# Tracing side-chain changes in an antibody Fv against a HEAT repeat domain-containing protein

Target, a HEAT repeat domain-containing protein from a Gammaproteobacteria bacterium: MNREEMFMQLMAVARETPETRRQLVTILSQEAFHRQSLLGTLLEDLRMRGAPVEFIECIGFLRDDDTAARALELLRG

Starting Fv, numbered sequentially along its heavy (H:) and light (L:) chains: VH: EVQLQQSGPELVKPGASVKISCKASGYTFTKHAMNWVKQSPEKSLEWIGEMYIRLDESTYNQNFKAKATLTVDQSSSTAYMQLKSLTSEDSAVYYCARGLISKTFSGYRGMDVWGTGTTVTVSS VL: DIQMTQSPASLSASVGATVTITCRTSENIDNRLAWYQQRQGKSPQLLVYAASTLADGVPSRFSGSGSGTQYSLKINSLQSEDVARYYCQHFFGLPWTFGGGTQLEIK

Folding the sequences together gives this model.
């Protein structure tokens, strides 16, 4: 999958999983410094648990401001 | 067709550093995480760490954090591992190993293609 | 660290026999376990992942099973080319430790 396909798959999975959607909306609603810090912590937890590589990478992409804004719009809508 | 070709054997003195290369071919290099594994007679197989190539970020086994540094050159499809401050305990065969692709975010881990191996011998 | 205990450490069996290698874990790893085969002088090869999923190209006489803290690799109709050392590895929490290996020989 390319980055856009991975992003859209993450959005689809999050919309179908209420707890994941809620967690991501909470993180993505923060200002950039706190969002990036919270995502860093989430990534560390996911890596420690051996989460799927593409899921980890997609969460890592959300540290980018434009990607985060787009994700928040899709998850709230 | 999928291959991970590693650099040749290294004979080095205590205290030195080595950098092992792992050249990938036959697949899209960035789609897979790259793992590194040590094989020694005493401890058998030990997982060293994993490189998330799209992120250019690594996760390490705590026991190797002070020993190993993982890097990649995406333009040449090559992963590297540097080992520093070598001692006789570092004498081993080192492998790079490609991580499985999950077709969904619910997949599992595993190392589906292993490199050719690089023997490092630290003279006593 | 999660401890991975393989048994037996070595075994010998005749061509055509069925053999089973076990991997016990110090805590529940939720089927996040792989099995590898390493023939002498060669790199390891993946046999099974997710405890029971056979990797592409692996003969169907290999199978994985188990859950929780106990996992097994079964080889039906043992062939001479199955002489190798077999390892389990978990992917539940860091570090991702391996078992100590099991050496399989033909009688």
């Amino acid at each position: 999958m390319n980055r856009e396909e991975m992003f859209m798959q993450l959005m689809a999975v999050a919309r179908e999983t209420p707890e994941t959607r809620r967690q991501l909306v909470t993180i993505l609603s923060q200002e950039a410094f706190h969002r990036q810090s919270l995502l860093g912590t989430l990534l560390e937890d996911l890596r420690m648990r051996g989460a799927p590589v593409e899921f980890i990478e997609c969460i890592g992409f959300l540290r980018d401001d434009d990607t985060a804004a787009r994700a928040l719009e899709l998850l709230r809508g | 067709e999928v291959q991970l070709q590693q650099s040749g054997p290294e004979l080095v003195k205590p205290g030195a550093s080595v950098k092992i290369s792992c050249k990938a071919s036959g697949y899209t290099f960035t789609k897979h995480a790259m793992n590194w594994v040590k094989q020694s007679p005493e401890k058998s197989l030990e997982w060293i760490g994993e490189m998330y190539i799209r992120l250019d970020e690594s996760t390490y086994n705590q026991n190797f954090k002070a020993k190993a540094t993982l890097t990649v050159d995406q333009s040449s499809s090559t992963a590297y591992m540097q080992l520093k401050s070598l001692t006789s305990e570092d004498s081993a065969v080192y492998y790079c190993a490609r991580g499985l692709i999950s077709k969904t975010f619910s997949g599992y881990r595993g190392m589906d293609v292993w490199g050719t191996g690089t023997t490092v011998t630290v003279s006593s | 660290d999660i401890q991975m205990t393989q048994s037996p450490a070595s075994l010998s069996a005749s061509v055509g026999a069925t053999v089973t290698i076990t991997c016990r874990t110090s805590e529940n790893i939720d089927n996040r376990l792989a099995w590898y085969q390493q023939r002498q002088g060669k790199s390891p090869q993946l046999l099974v992942y997710a405890a029971s999923t056979l990797a592409d190209g692996v003969p169907s006489r290999f199978s994985g099973s188990g859950s929780g803290t106990q996992y097994s690799l079964k080889i039906n109709s043992l062939q001479s080319e199955d002489v190798a050392r077999y390892y389990c590895q978990h992917f539940f929490g860091l570090p991702w430790t391996f078992g100590g290996g099991t050496q399989l020989e033909i009688k």

All structures and binding outcomes here were predicted by computation, and none was measured.

## 1. H:I53F

H:Ile53, in CDR-H2, only grazed target Glu57. When H:I53F was introduced into the starting design, predicted binding weakened sharply. The complex could not be modelled reliably. So faint a contact does not explain the loss, though the larger ring may have disturbed the loop.

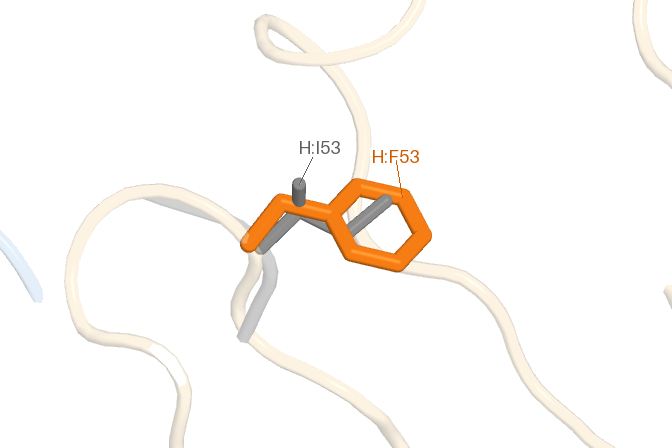
H:I53F, with no target residue near enough to draw; close-ups show old side chains in gray, new ones in orange and target residues in blue. The close-ups each come from a single predicted structure, whose polar contacts are dashed; the text follows the consensus of the predictions, so the two can differ.

## 2. H:L55M

H:Leu55, in CDR-H2, lay against target Glu57, Gly60 and Phe61. The H:L55M variant's predicted engagement with the target faded greatly. No dependable binding mode emerged. Methionine is also hydrophobic, so this helical surface probably favors leucine's compact, branched shape.

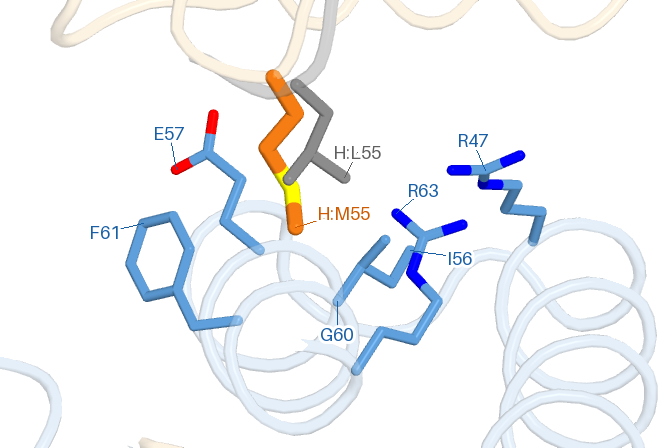
H:L55M laid onto the earlier pose, with target Arg47, Ile56, Glu57, Gly60, Phe61 and Arg63.

## 3. H:E57Y and L:L94I

H:Glu57, in CDR-H2, formed salt bridges with target Arg47 and Arg63. L:Leu94, in CDR-L3, rested on target Met48 and shared a backbone hydrogen bond with it. The double mutant was expected to bind far less avidly than the starting design. Its placement was uncertain. The lost charge was a plausible cause, but the replacements were not separated.

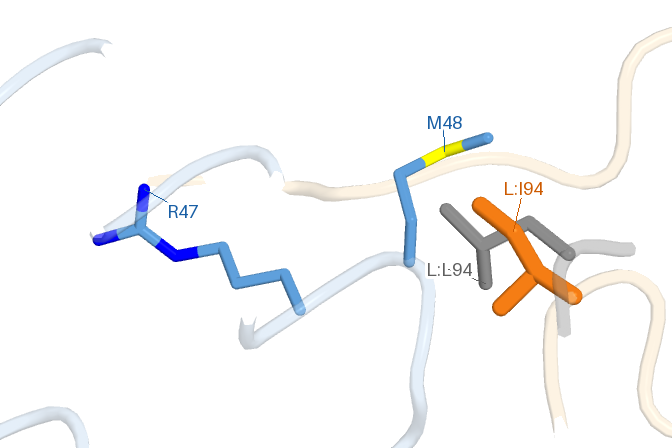
L:L94I beside target Arg47 and Met48.

## 4. H:E57A

This trial changed only H:Glu57, the partner of target Arg47 and Arg63. With H:E57A introduced, modelled binding was much weaker. No reliable complex formed, suggesting that the binder depended on a negative charge facing these arginines.

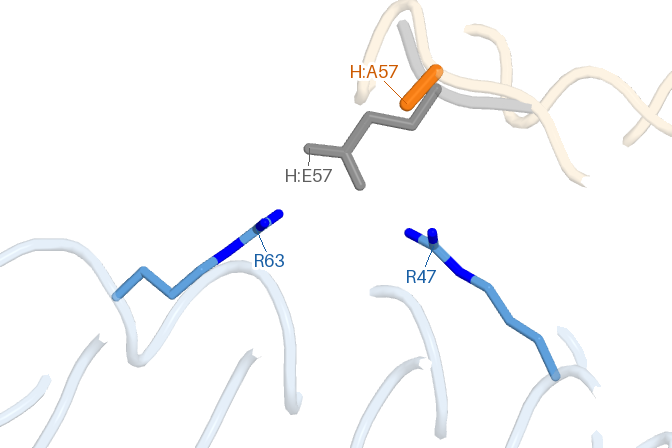
H:E57A laid onto the earlier pose, with target Arg47 and Arg63.

## 5. L:G93N

L:Gly93, in CDR-L3, made a backbone-to-backbone hydrogen bond with target Met48. The L:G93N variant's predicted engagement intensified greatly, and it became the current lead. L:Asn93 lost that bond and merely brushed target Met48 and Arg49, while H:Phe105 gained contact with target Met1. These contacts hardly explain the gain; replacing a flexible glycine may have steadied the loop.

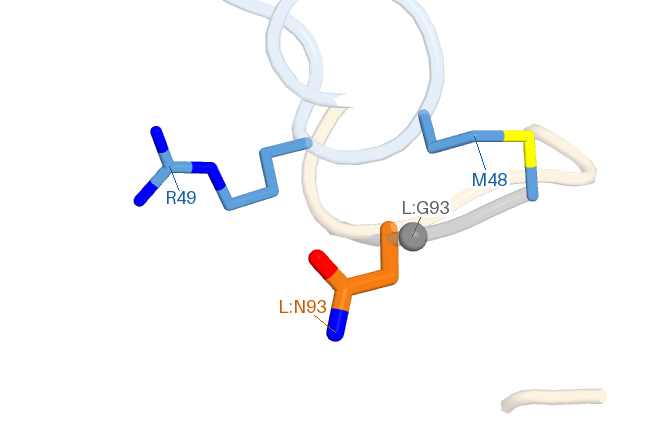
L:G93N beside target Met48 and Arg49.

## 6. H:R109L

H:Arg109, in CDR-H3, leaned on target Gly50 and hydrogen-bonded to the backbone of target Ala51. The H:R109L mutant was predicted to bind far less avidly than the current lead. It could not be placed with confidence. Exposed backbone in a target loop offers polar partners, which leucine's side chain probably left unsatisfied.

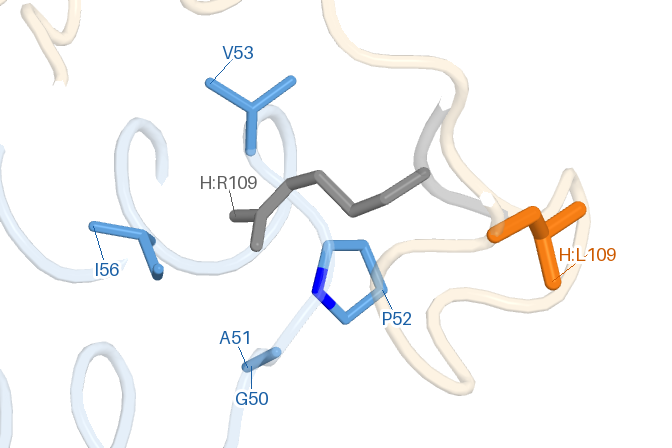
H:R109L with target Gly50, Ala51, Pro52, Val53 and Ile56.

## 7. H:R54L

H:Arg54, in CDR-H2, formed salt bridges with target Glu54 and Glu57, hydrogen-bonded to the target's Met1 backbone, and lay against its Met6, Glu57 and Phe61. Introducing H:R54L into the current lead weakened predicted binding severely. H:Leu54 kept only the packing with target Glu57 and Phe61, and H:Phe105 lost target Met1. Nonpolar contact apparently could not replace arginine's charge and reach.

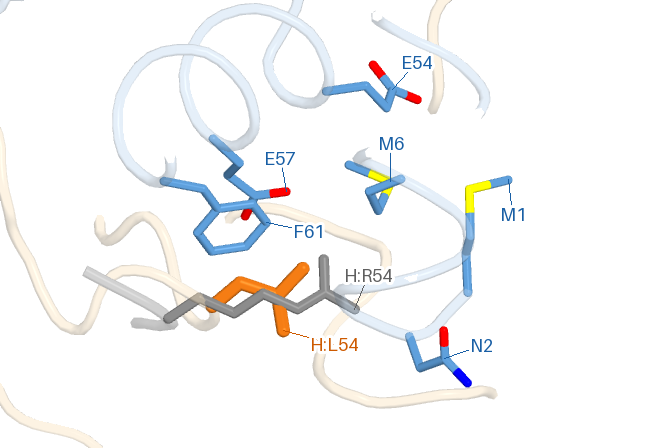
H:R54L with target Met1, Asn2, Met6, Glu54, Glu57 and Phe61.

## 8. H:R54S

The same H:Arg54, paired with target Glu54 and Glu57, was changed to a small polar residue. This variant's computed engagement faded steeply. H:Ser54 made a hydrogen bond to target Glu57, but the salt bridges and packing disappeared, as did the contact between H:Phe105 and target Met1. Both replacements pointed to a need for a long, positively charged side chain.

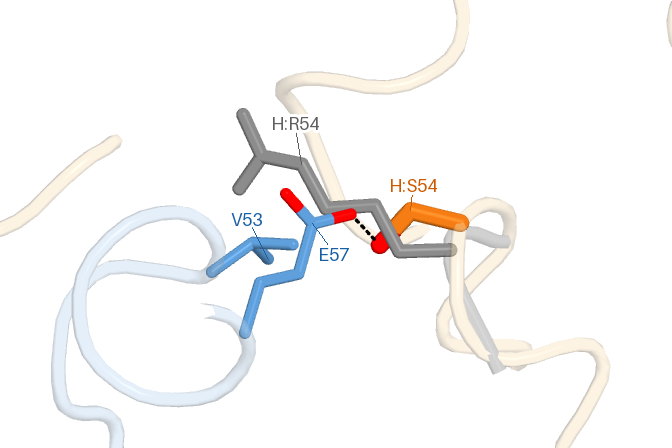
H:R54S, with the old binder laid onto the new pose, near target Val53 and Glu57.

## 9. H:E57R and L:L94I

These replacements reversed the charge of H:Glu57, which bridged target Arg47 and Arg63, and reshaped L:Leu94, which sat on target Met48. The mutant was expected to bind much less avidly than the current lead. Its position on the target was unresolved. Repulsion between arginines would fit the earlier losses at H:Glu57, although this pairing could not isolate it.

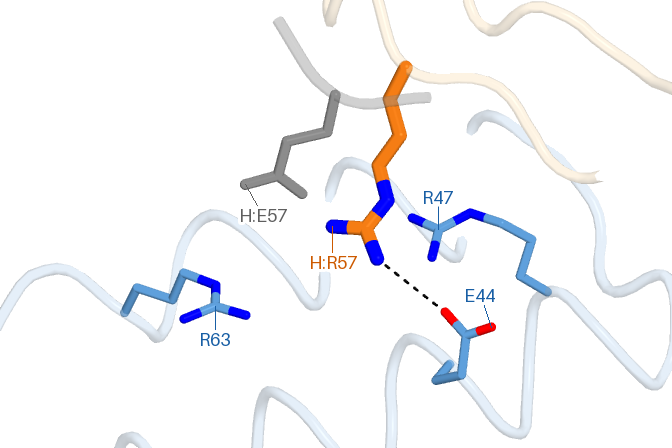
H:E57R near target Glu44, Arg47 and Arg63.

## 10. H:E50Y

H:Glu50, in CDR-H2, had only marginal contact with target Val53. When H:E50Y entered the current lead, predicted binding fell substantially. No trustworthy complex was obtained. The original contact gives little explanation, though a bulky ring might have crowded the interface.

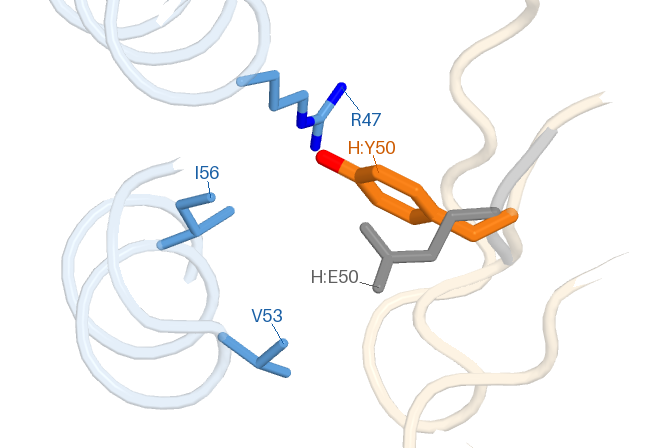
H:E50Y laid onto the earlier pose, with target Arg47, Val53 and Ile56.

## 11. H:Y108H and L:L94I

H:Tyr108, in CDR-H3, had no consistent target contact, while L:Leu94 held target Met48 through packing and a backbone hydrogen bond. The variant's predicted engagement intensified, and both replacements passed into the current lead. H:His108 likewise made no lasting contact, and L:Ile94 kept leucine's interactions. The contacts did not explain the gain, and neither replacement could claim it alone. Isoleucine's acceptance here did strengthen the case against the H:Glu57 replacements in trials 3 and 9.

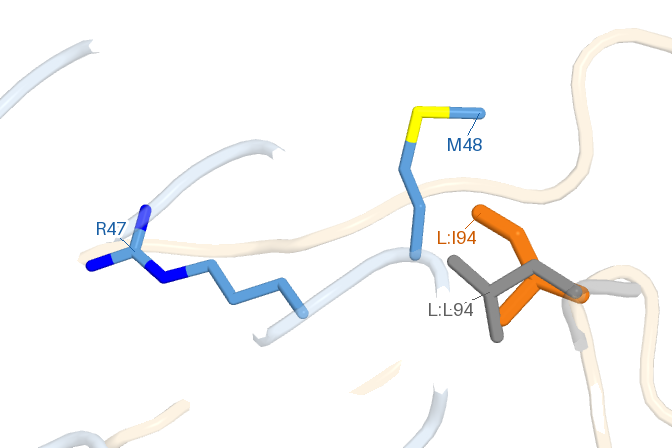
L:L94I with target Arg47 and Met48.

## 12. H:F105S and L:I94L

H:Phe105, in CDR-H3, nestled among target Gln9, Leu10, Val13, Glu54, Phe55 and Cys58. L:Ile94, on target Met48, was returned to leucine. The double mutant was predicted to bind far less avidly than the current lead. No binding mode was credible. Serine probably left a largely hydrophobic patch uncovered, though the reversion may have contributed.

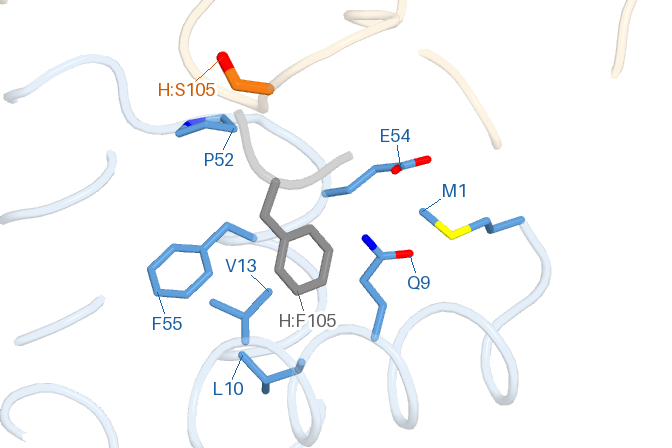
H:F105S laid onto the earlier pose, with target Met1, Gln9, Leu10, Val13, Pro52, Glu54 and Phe55.

## 13. H:L55W and H:F105Q

H:Leu55 contacted target Ile56, Glu57, Gly60 and Phe61, and H:Phe105 covered the patch around target Leu10 and Phe55. When both replacements were introduced, modelled binding weakened drastically. The complex was left ill-defined. Tryptophan may have been too large for one site, or glutamine too polar for the other, or both.

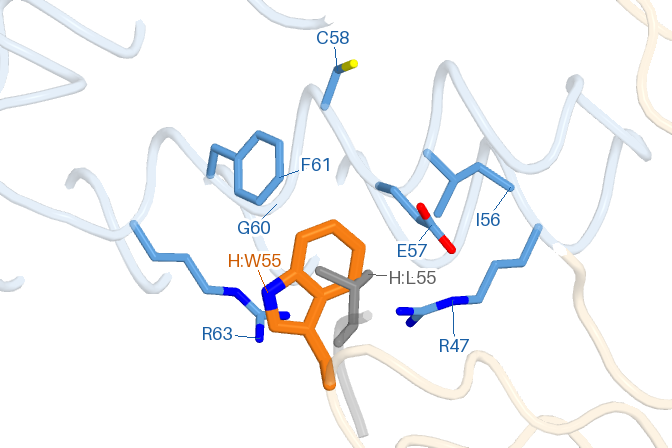
H:L55W with target Arg47, Ile56, Glu57, Cys58, Gly60, Phe61 and Arg63.

## 14. H:I101Q

H:Ile101, in CDR-H3, just reached target Glu54. The H:I101Q variant's computed engagement strengthened, making it the current lead. H:Gln101 lightly touched target Met1 and Glu54, and H:Phe105 gained a backbone hydrogen bond to target Gln9. A polar amide may suit the neighborhood of a glutamate better, and the loop may have settled more favorably.

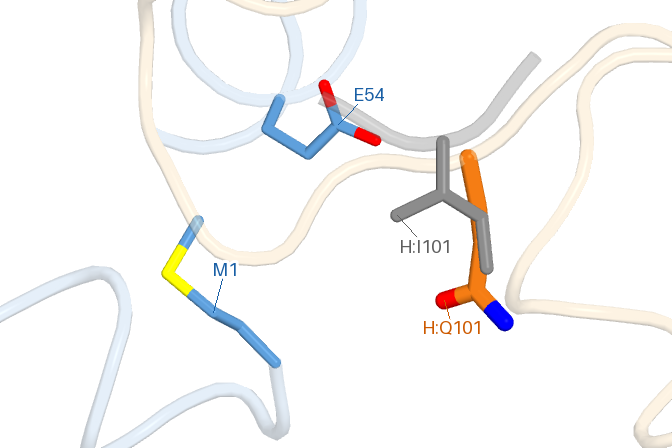
H:I101Q beside target Met1 and Glu54.

## 15. H:L55A

This replacement shortened H:Leu55, which lay across target Ile56, Glu57, Gly60 and Phe61. The mutant was expected to bind far less avidly than the current lead. H:Ala55 made no stable contact, and the Fv sat differently on the target. Taken with the methionine result, this suggested that both leucine's size and its shape mattered.

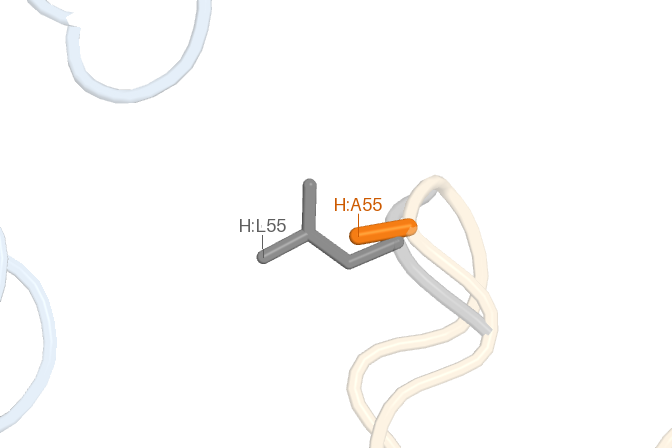
H:L55A, with the old binder laid onto the new pose and no target residue near enough to draw.

## 16. H:F105M

H:Phe105 now touched target Met1, Met6, Gln9, Leu10, Glu54, Phe55 and Cys58, with its backbone bonded to Gln9. Introducing H:F105M left predicted binding essentially unchanged, and the current lead was retained. H:Met105 lost target Met1 and Leu10, gained Val13 and kept the rest. The site apparently wanted hydrophobic bulk without requiring an aromatic ring.

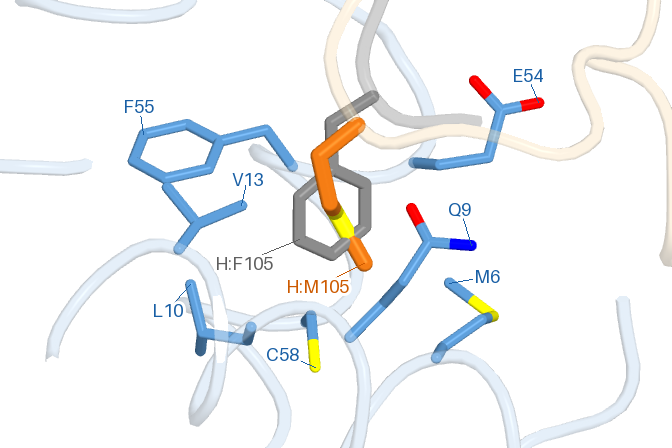
H:F105M with target Met6, Gln9, Leu10, Val13, Glu54, Phe55 and Cys58.

## 17. H:Y52H

H:Tyr52, in CDR-H2, rested against target Arg47, Val53 and Ile56. The H:Y52H variant's predicted engagement remained about steady, so it was not carried forward. H:His52 kept target Val53 and Ile56 and gained packing and a hydrogen bond with target Glu57, but neither it nor H:Glu57 packed against target Arg47 any longer. The gains and losses plausibly cancelled.

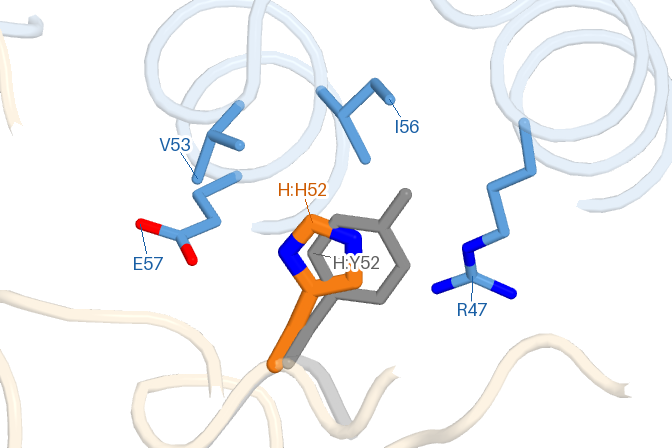
H:Y52H with target Arg47, Val53, Ile56 and Glu57.

## The resulting design

The best design was that of trial 14, carrying L:G93N, L:L94I, H:Y108H and H:I101Q. It was predicted to bind far better than the starting Fv, with a confidently modelled interface.

Its sequences: VH: EVQLQQSGPELVKPGASVKISCKASGYTFTKHAMNWVKQSPEKSLEWIGEMYIRLDESTYNQNFKAKATLTVDQSSSTAYMQLKSLTSEDSAVYYCARGLQSKTFSGHRGMDVWGTGTTVTVSS VL: DIQMTQSPASLSASVGATVTITCRTSENIDNRLAWYQQRQGKSPQLLVYAASTLADGVPSRFSGSGSGTQYSLKINSLQSEDVARYYCQHFFNIPWTFGGGTQLEIK

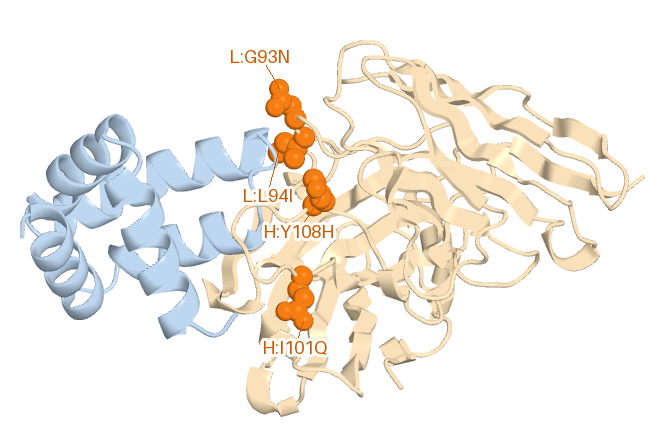
The final complex, with the target in pale blue, the binder in pale orange and side chains differing from the start as orange spheres.

## What the target wants

The predictions favored complementary charges in CDR-H2: arginine at H:54 for the acidic patch around target Glu57, and glutamate at H:57 for target Arg47 and Arg63. Between them, H:55 needed leucine against target Gly60 and Phe61. At H:52, either tyrosine or histidine served to cover target Val53 and Ile56.

In CDR-H3, they favored a large hydrophobic residue, phenylalanine or methionine, at H:105 near target Phe55 and Cys58, and arginine at H:109 to bond with the backbone of target Gly50 and Ala51. In the final model, L:Arg32 also bonded to that loop, at target Arg49 and Gly50, while L:Ile94 held target Met48.

The predicted gains came at the margins, from asparagine at L:93, glutamine at H:101, and H:His108 together with L:Ile94. The models argued against removing or reversing the key charges, reshaping H:Leu55 and placing bulky aromatics at H:50 or H:53. Polar residues at H:105 also looked unfavorable, although they were tried only alongside other replacements.